# Designing a minibinder against a bacterial anti-sigma factor antagonist

Target, a bacterial anti-sigma factor antagonist: MTVDIAARGPATVAALSGEVDLECSPAVRRALLDALRDGRPVIVDLSLVSYIDSSGIASLVEAYQAARKQGTALMLAAVSPAALRVMQLARLDRVFNIRPTVDDALAVLAQ

Starting binder: SRERERLFAQLEIDGYLIQFLADDIPELREQLREAIERLRNADEDDRRRRRRIARRIRLLIAYIGRAGNLKEDFLEDVPEVIERLEQ

Predicted structure:
């Protein structure tokens, strides 16, 4: 599991790869909180995430709260159908701003 | 108004997040109990397996603590939102 952080226009894109589970969730949490530190919007790219469980989702929840407290946008992009189902069971699809692609998320920020 | 709609949406979102964490913590405590039982039953000569189980236990304890703190953070925000809606 890896996290790749890159600036893309007005936003920071955090691209996650592999399995986001209990073992990896502390690293994901740390990377996302670090990405939020400069106050720019964060787009979490999930296109290469093959698996995510509740511990991984909790890291996303923590990032969401940090973003909300500092007044910056956090969006999720390219959530797989399996991951979306896990989120929907907890109604978190109503919490996160989810876009089909990173480019779609970037377009929202340009508006 | 718009401010009131934002505050109601915030309460609804906080409710989902609190519920997610409230449901998740007992599940992780069950996993913790199961991991402890597996360590208790592990062959004392199988050090690699014992270390792997011990690492999982540490991860579960840290997660449960962190999830609990996060849930309390959401709970602490709710009275402020309600107070603003009362005005």
């Amino acid at each position: 599991m890896t996290v790749d952080i890159a600036a893309r226009g007005p936003a920071t894109v955090a691209a996650l790869s592999g399995e986001v589970d209990l073992e990896c969730s502390p690293a994901v949490r740390r990377a996302l909180l670090d990405a939020l530190r400069d106050g720019r919007p964060v787009i979490v790219d999930l296109s290469l995430v093959s698996y995510i469980d509740s511990s991984g989702i909790a890291s996303l929840v923590e990032a969401y709260q940090a973003a909300r407290k500092q007044g910056t946008a956090l969006m999720l992009a390219a959530v797989s159908p399996a991951a979306l189902r896990v989120m929907q069971l907890a109604r978190l699809d109503r919490v996160f701003n989810i876009r089909p692609t990173v480019d779609d998320a970037l377009a929202v920020l340009a508006q | 108004s718009r401010e009131r709609e934002r505050l109601f949406a915030q309460l609804e979102i906080d409710g989902y997040l609190i519920q997610f964490l409230a449901d998740d913590i007992p599940e992780l405590r069950e996993q913790l109990r199961e991991a402890i039982e597996r360590l208790r039953n592990a062959d004392e000569d199988d050090r690699r397996r014992r270390r792997r189980i011990a690492r999982r236990i540490r991860l579960l304890i840290a997660y449960i603590g962190r999830a609990g703190n996060l849930k309390e953070d959401f709970l602490e925000d709710v009275p402020e939102v309600i107070e603003r809606l009362e005005q």

All structures and binding outcomes here are computational predictions, and none has been measured.

## The central hydrophobic patch and its borders

The first mutant of the starting binder combines D14→F, Y16→N and Y63→D. On the binder's first helix, D14 forms a salt bridge with target R68, and Y16 lies against target R91, R94 and V95, hydrogen-bonding to R94. On the second helix, Y63 covers target L22, S55 and A58. The combination is predicted to impair binding severely, and the starting binder remains the parent, the design on which the next mutant is built. No reliable bound structure emerges. Losing a charge pair and two aromatic rings together may be too much, but their effects cannot be separated.

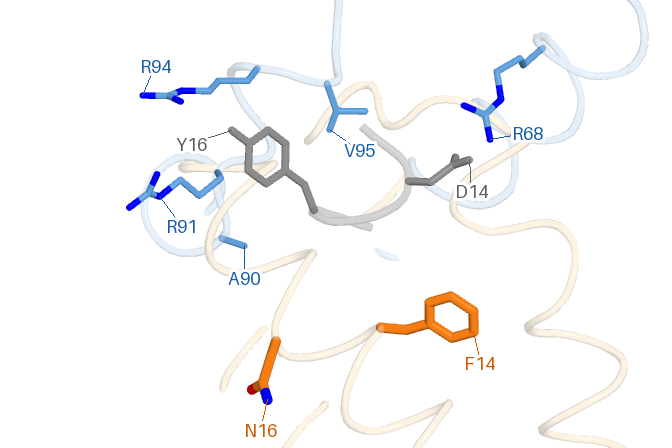
Y16→N and D14→F laid onto the parent's pose near target R68, R91, R94 and V95, with old side chains gray, new ones orange and target residues blue. In every panel, a dashed line is a polar contact in that particular model; the description keeps to bonds found in a majority of the models.

L17→I alters a first-helix leucine that rests against target V61, Y64 and V95. This mutation is predicted to improve binding and is carried forward. I17 meets the same residues, while binder Y16 loses touch with target V95 and binder F20 with target V61. Isoleucine branches closer to the backbone and may fit a little differently, but the contacts do not explain the gain.

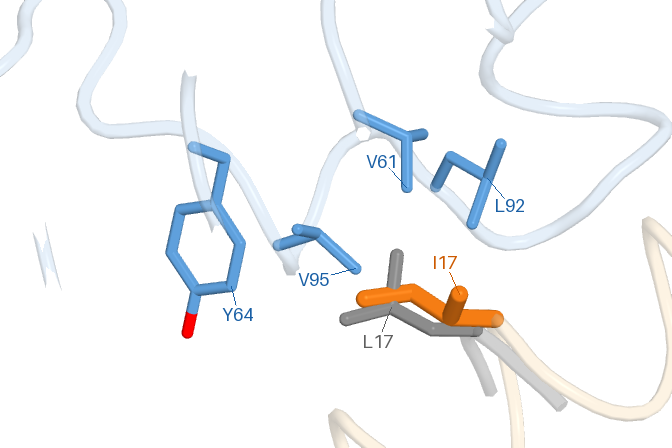
L17→I beside target V61, Y64, L92 and V95.

Next come F20→L, L60→F and D73→Y. Binder F20 sits among target S54, I57, A58, A90 and L92, and binder L60 touches target L22. Binder D73 hydrogen-bonds to target Q65 and pairs with target K69. The mutant is expected to hurt badly and is dropped. Its placement on the target is uncertain. Leucine may underfill the space that the F20 ring occupies, though the other mutations could also contribute.

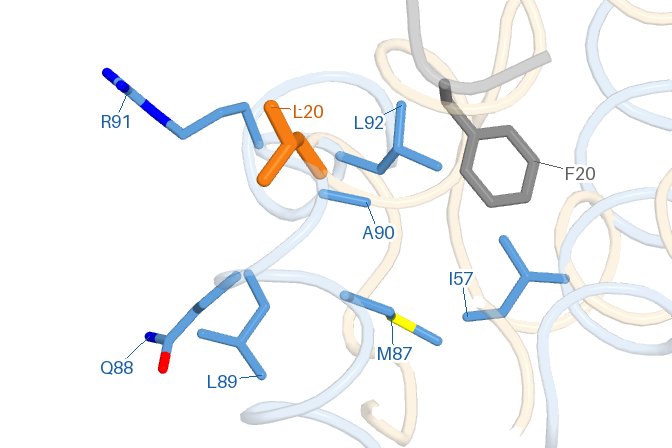
F20→L laid onto the parent's pose, near target I57, A90, R91 and L92.

## Around target L22 and along both binder helices

L60→T, Y63→D and E86→A all fall on the binder's second helix. L60 and Y63 both contact target L22, with Y63 also reaching target S55 and A58, while E86 has no consistent partner. Binding is predicted to be greatly impaired, so the parent stays. The complex cannot be modelled with confidence. One possibility is that shrinking two neighboring side chains at once leaves target L22 with too little nonpolar cover.

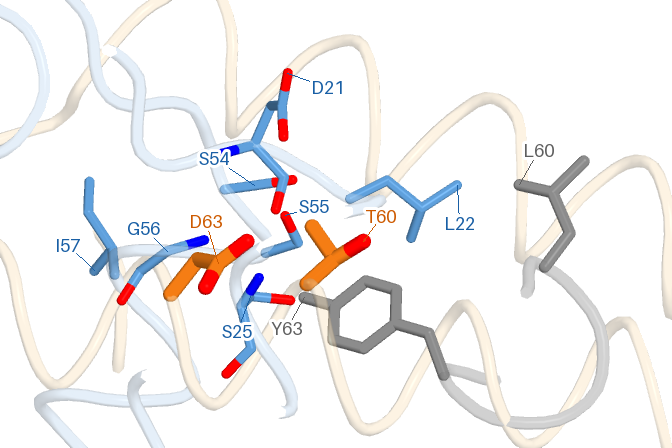
Y63→D and L60→T laid onto the parent's pose, near target L22, S25, S54 and S55.

Another mutant changes the same pair differently, with L60→F and Y63→N, and adds D77→Y. Besides the binder residues that cover target L22, it replaces an aspartate that only grazes target Q65 and K69. This set is also expected to hurt substantially and is discarded. With no dependable structure to inspect, the cause could lie in the reshaped surface facing target L22, in the bulky ring at binder position 77, or in both.

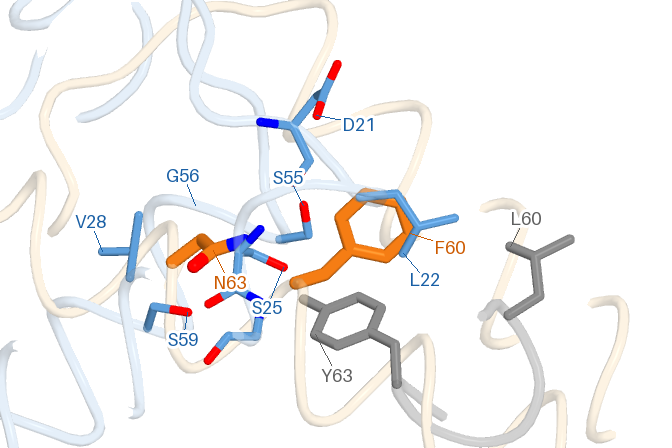
Y63→N and L60→F laid onto the parent's pose, near target L22, S25, P26 and S55.

I17→T, L59→F and L60→R involve both helices. Binder I17 contacts target V61, Y64 and V95, binder L59 lies against target L22 and E23, and binder L60 meets target L22. Together they are predicted to impair binding sharply, and none is kept. The mutant finds no clear docking position. A hydroxyl and a charged group now occupy sites that faced nonpolar surface, which plausibly makes burial more costly.

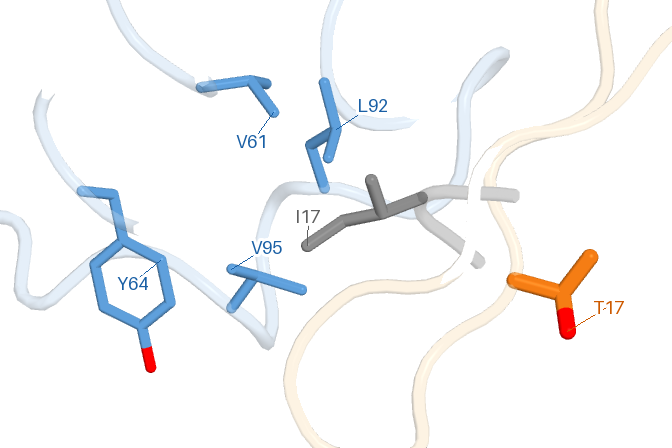
I17→T with target V61, Y64, L92 and V95.

Q10→D, Y16→I and D73→S sit around the rim of the interface. In the parent, Q10 brushes target R68, Y16 leans on target R91, and D73 engages target Q65 and K69. The mutations are expected to hurt, and the parent is retained. Yet D10 gains a salt bridge to target R68, I16 contacts target R91, L92, R94 and V95, and binder E12 pairs with target R91. S73 keeps only a hydrogen bond to target K69. These contacts do not readily account for the loss, a reminder that added contacts need not strengthen predicted binding.

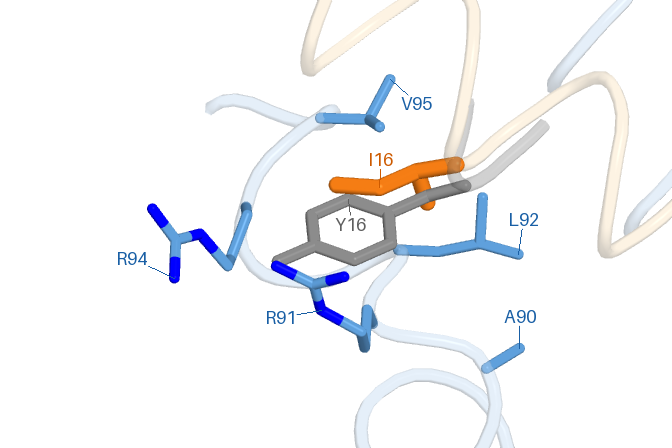
Y16→I beside target A90, R91, L92, R94 and V95.

The following mutant carries F20→N, L59→W and L70→R. Binder F20 fills the patch around target I57, A58 and L92, binder L59 contacts target L22 and E23, and binder L70 rests on target V61 and E62. The prediction is that binding is heavily impaired, so the mutant is set aside. No trustworthy complex is obtained. Asparagine and arginine are probably poor substitutes on nonpolar surface, and tryptophan may crowd its site.

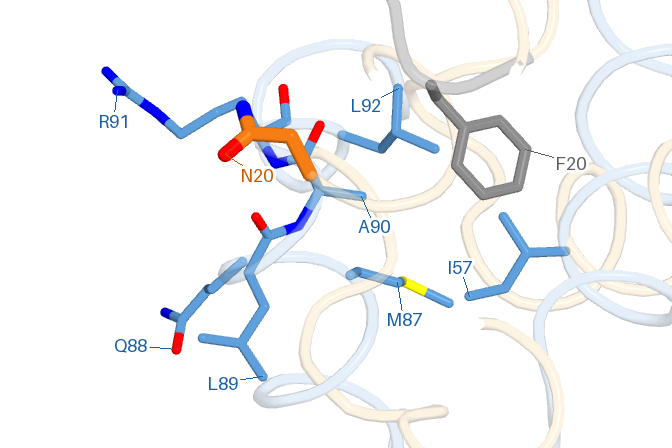
F20→N laid onto the parent's pose, near target I57, A90, R91 and L92.

I13→F, I17→P and F20→W run along one face of the binder's first helix. I13 and I17 share target Y64 and V95, I17 also meets target V61, and F20 occupies the neighboring patch by target I57 and L92. This trio is expected to hurt a great deal and is not adopted. Its bound arrangement is unresolved. Proline lacks the backbone NH that a helix needs for hydrogen bonding, making it a likely culprit, although the larger rings are not tested separately.

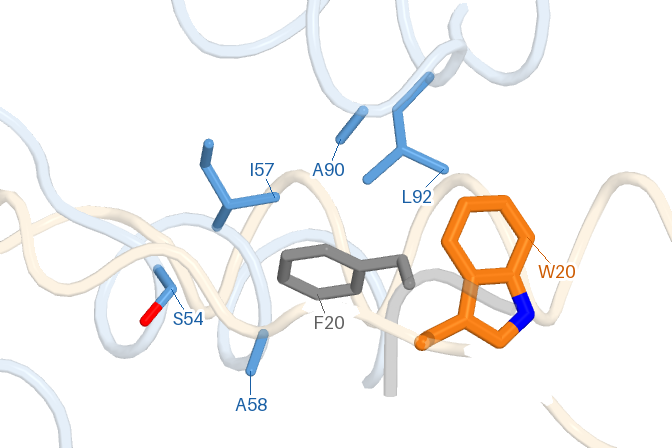
F20→W laid onto the parent's pose, among target S54, I57, A58, A90 and L92.

## Target S54 and S55 and the surrounding surface

Y63→D now appears with G68→K and L75→E. Binder Y63 covers target L22, S55 and A58, whereas binder G68 and L75 make no lasting contact with the target. The mutant is predicted to improve binding and becomes the parent. D63 still touches target L22 and now hydrogen-bonds to target S55. Binder R56 gains contact with target L22, and binder R66 moves off target R29 to hydrogen-bond with target S25 and the backbone of target S55.

Binder K68 and E75 remain clear of the target, so any benefit from them is presumably indirect, perhaps because lysine favors a helix more than glycine does. Y63→D also occurred in two mutants that fared poorly. Its effect may depend on its companions, and no single mutation can take the credit here.

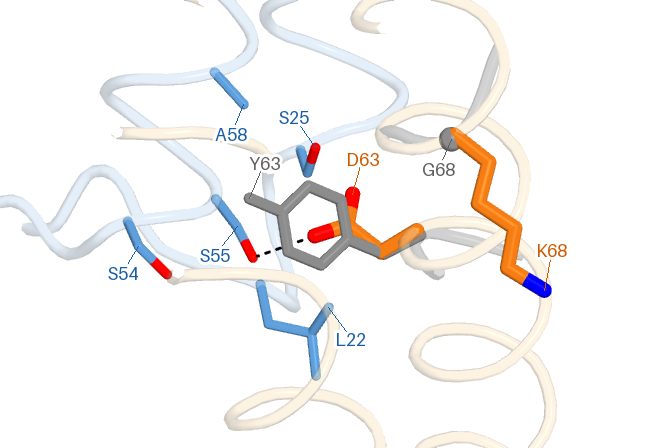
Y63→D and G68→K, shown with target L22, S25, S54, S55 and A58.

On this parent, I13→K, D24→H and D73→S are made together. Binder I13 touches target Y64 and V95, binder D24 hydrogen-bonds to target S54, and binder D73 interacts with target Q65 and K69. They are expected to help, and all three are carried forward. H24 preserves the hydrogen bond while laying its ring against target S54 and S55. K13 retains contact with target V95, and S73 keeps the bond to target Q65 without the salt bridge.

Elsewhere, binder L70 gains contact with target Q65 and binder F74 with target R68. Binder R66 returns to target R29, giving up its new hydrogen bonds and its contact with target A58. Histidine's mix of packing and polarity is a plausible source of the gain, but it is not isolated.

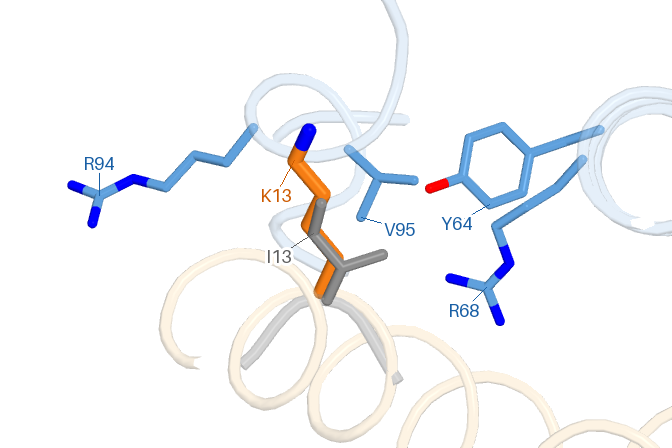
I13→K near target Y64, R68, R94 and V95.

## The surfaces at target V95, L22 and S55

K13→A, I17→L and E27→L come next. Binder K13 contacts target V95, binder I17 contacts target Y64 and V95, and binder E27 only skims target S54. Predicted binding is essentially unchanged, and the parent stays. A13 still reaches target V95, L17 adds target V61 and L92, and L27 has no regular partner. In this setting, the lysine's charge at binder position 13 appears dispensable.

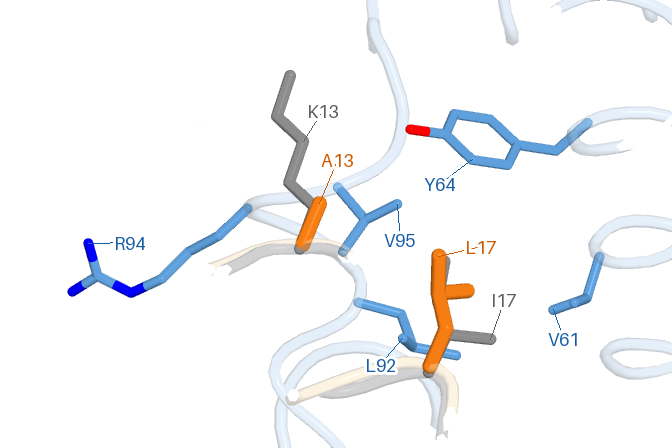
I17→L and K13→A beside target V61, Y64, L92, R94 and V95.

L60→Y, on its own, replaces a binder leucine that touches target L22. It is expected neither to help nor to hurt, and it is not kept. Y60 maintains that contact, while binder R56 trades target L22 for a salt bridge with target E23. The site evidently has room for a ring in this parent, which cautions against blaming the earlier L60→F mutants on bulk alone.

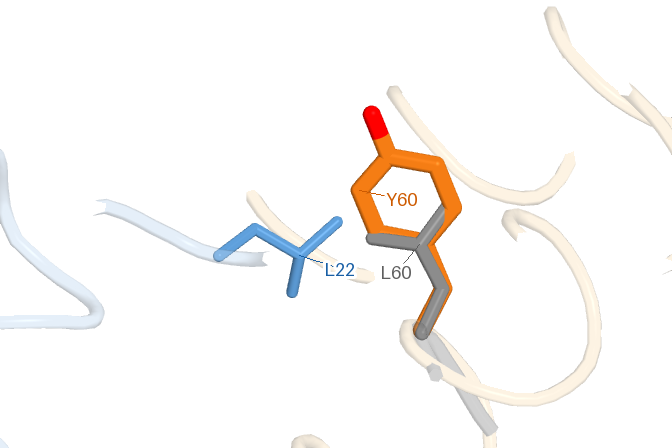
L60→Y next to target L22.

I17→L is then tested singly, at the binder position facing target Y64 and V95. It makes no appreciable difference to predicted binding, so isoleucine remains. L17 again extends to target V61 and L92, and binder Q10 loses contact with target R68. The earlier advantage of isoleucine therefore seems to depend on the surrounding sequence.

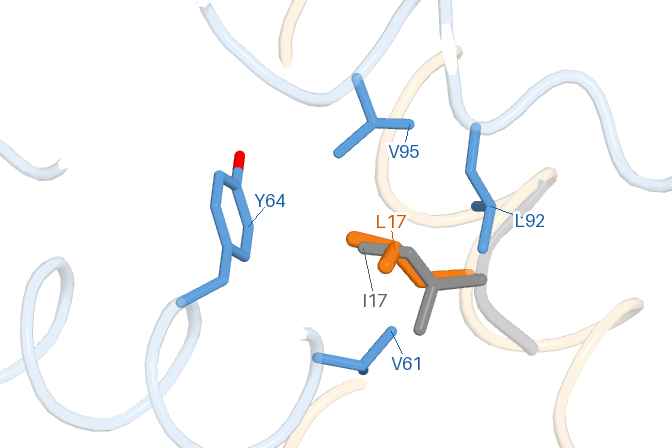
I17→L among target V61, Y64, L92 and V95.

L28→M changes a binder residue in only glancing contact with target S55. Binding is predicted to stay about the same, and the parent is unchanged. M28 just reaches target S54 and S55, and binder R56 slips away from target L22. Position 28 is probably too peripheral for such a conservative swap to matter.

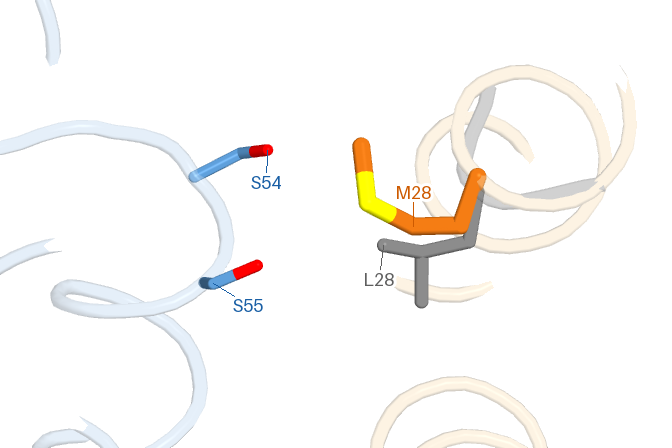
L28→M near target S54 and S55.

## The surface around target V61

F20→L is combined with L28→I and L70→I. Binder F20 spans target S54, I57, A58, V61, A90 and L92. Binder L28 grazes target S55, and binder L70 contacts target V61, E62 and Q65. The mutant is predicted to impair binding markedly and is dropped. L20 retains only target L92, I70 retains only target E62, and I28 stays marginal. Binder D77 also loses its bonds to target Q65 and K69. The likely cause is thinner packing across the center, where both positions 20 and 70 withdraw from target V61.

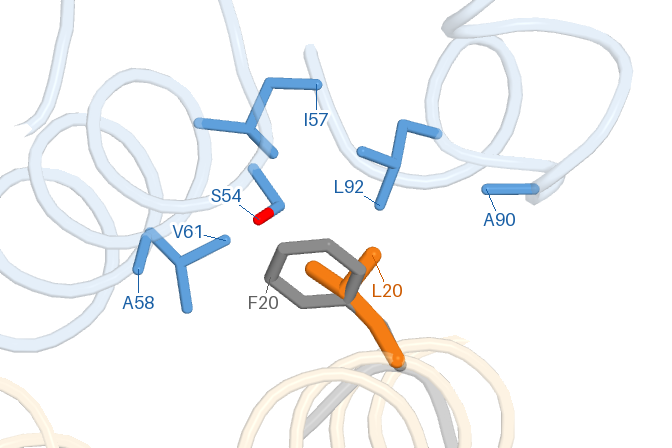
F20→L with target S54, I57, A58, V61, A90 and L92.

Q10→D, F20→W and F74→W add an acid and enlarge two rings. Binder Q10 lies against target R68, binder F20 fills the central patch, and binder F74 contacts target V61, Y64, Q65 and R68. These mutations are expected to hurt, and the parent stands. W20 keeps the phenylalanine's partners, but W74 loses target R68. D10 forms a salt bridge with that arginine, while binder D77 loses its bridges to target R68 and K69. Binder S73 gains a hydrogen bond to target K69, and binder H24 no longer rests on target S55. The larger rings may displace their neighbors, or D10 may compete with D77 for the arginine.

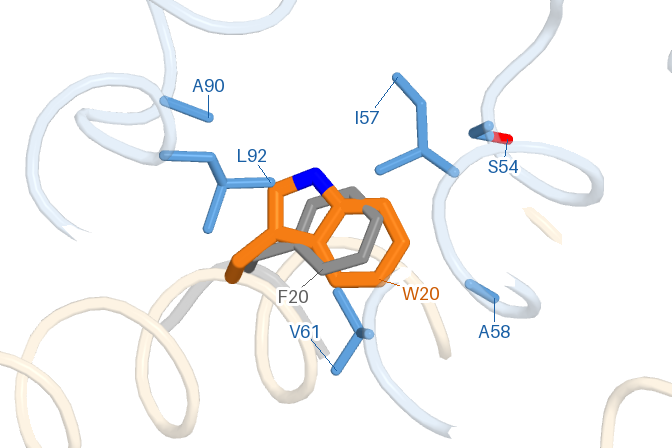
F20→W among target S54, I57, A58, V61, A90 and L92.

## The whole interface

The best design carries I13→K, L17→I, D24→H, Y63→D, G68→K, D73→S and L75→E. Its interface is modelled with confidence, and it is predicted to bind far better than the starting binder.

Final binder: SRERERLFAQLEKDGYIIQFLADHIPELREQLREAIERLRNADEDDRRRRRRIARRIRLLIADIGRAKNLKESFEEDVPEVIERLEQ

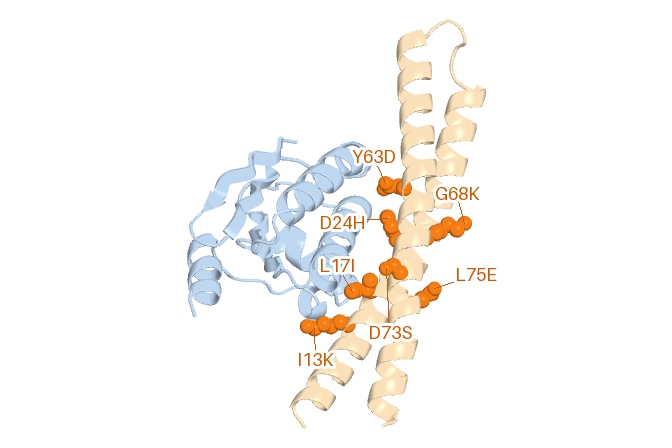
The final complex, with the target pale blue, the binder pale orange and side chains that differ from the start shown as orange spheres.

The predictions favor a hydrophobic center over target I57, A58, V61, Y64, L92 and V95. Binder F20 appears to anchor it, supported by isoleucine or leucine at 17, leucine at 70 and phenylalanine at 74, with Y16 against target R91, R94 and V95. Every mutant that replaces F20 fares worse, although each also carries other mutations. Target L22 forms a second nonpolar site, covered by binder L59 and by leucine or tyrosine at 60.

At the rim, the favored design uses polar side chains. Binder H24 meets target S54 and S55, and binder S73 hydrogen-bonds to target Q65. Binder D14 and D77 pair with target R68, D77 also pairs with target K69, and binder R55 pairs with target E23. Binder position 63 can hold aspartate in a suitable background, while positions 13 and 28 tolerate some variation.

The predictions argue against proline within the first helix, polar or charged replacements at binder positions 17, 20, 60 and 70, and resizing the central rings, though this evidence comes from combined mutations. An extra salt bridge from binder position 10 appears only in mutants predicted to bind less well, so preserving the central packing looks like the safer priority.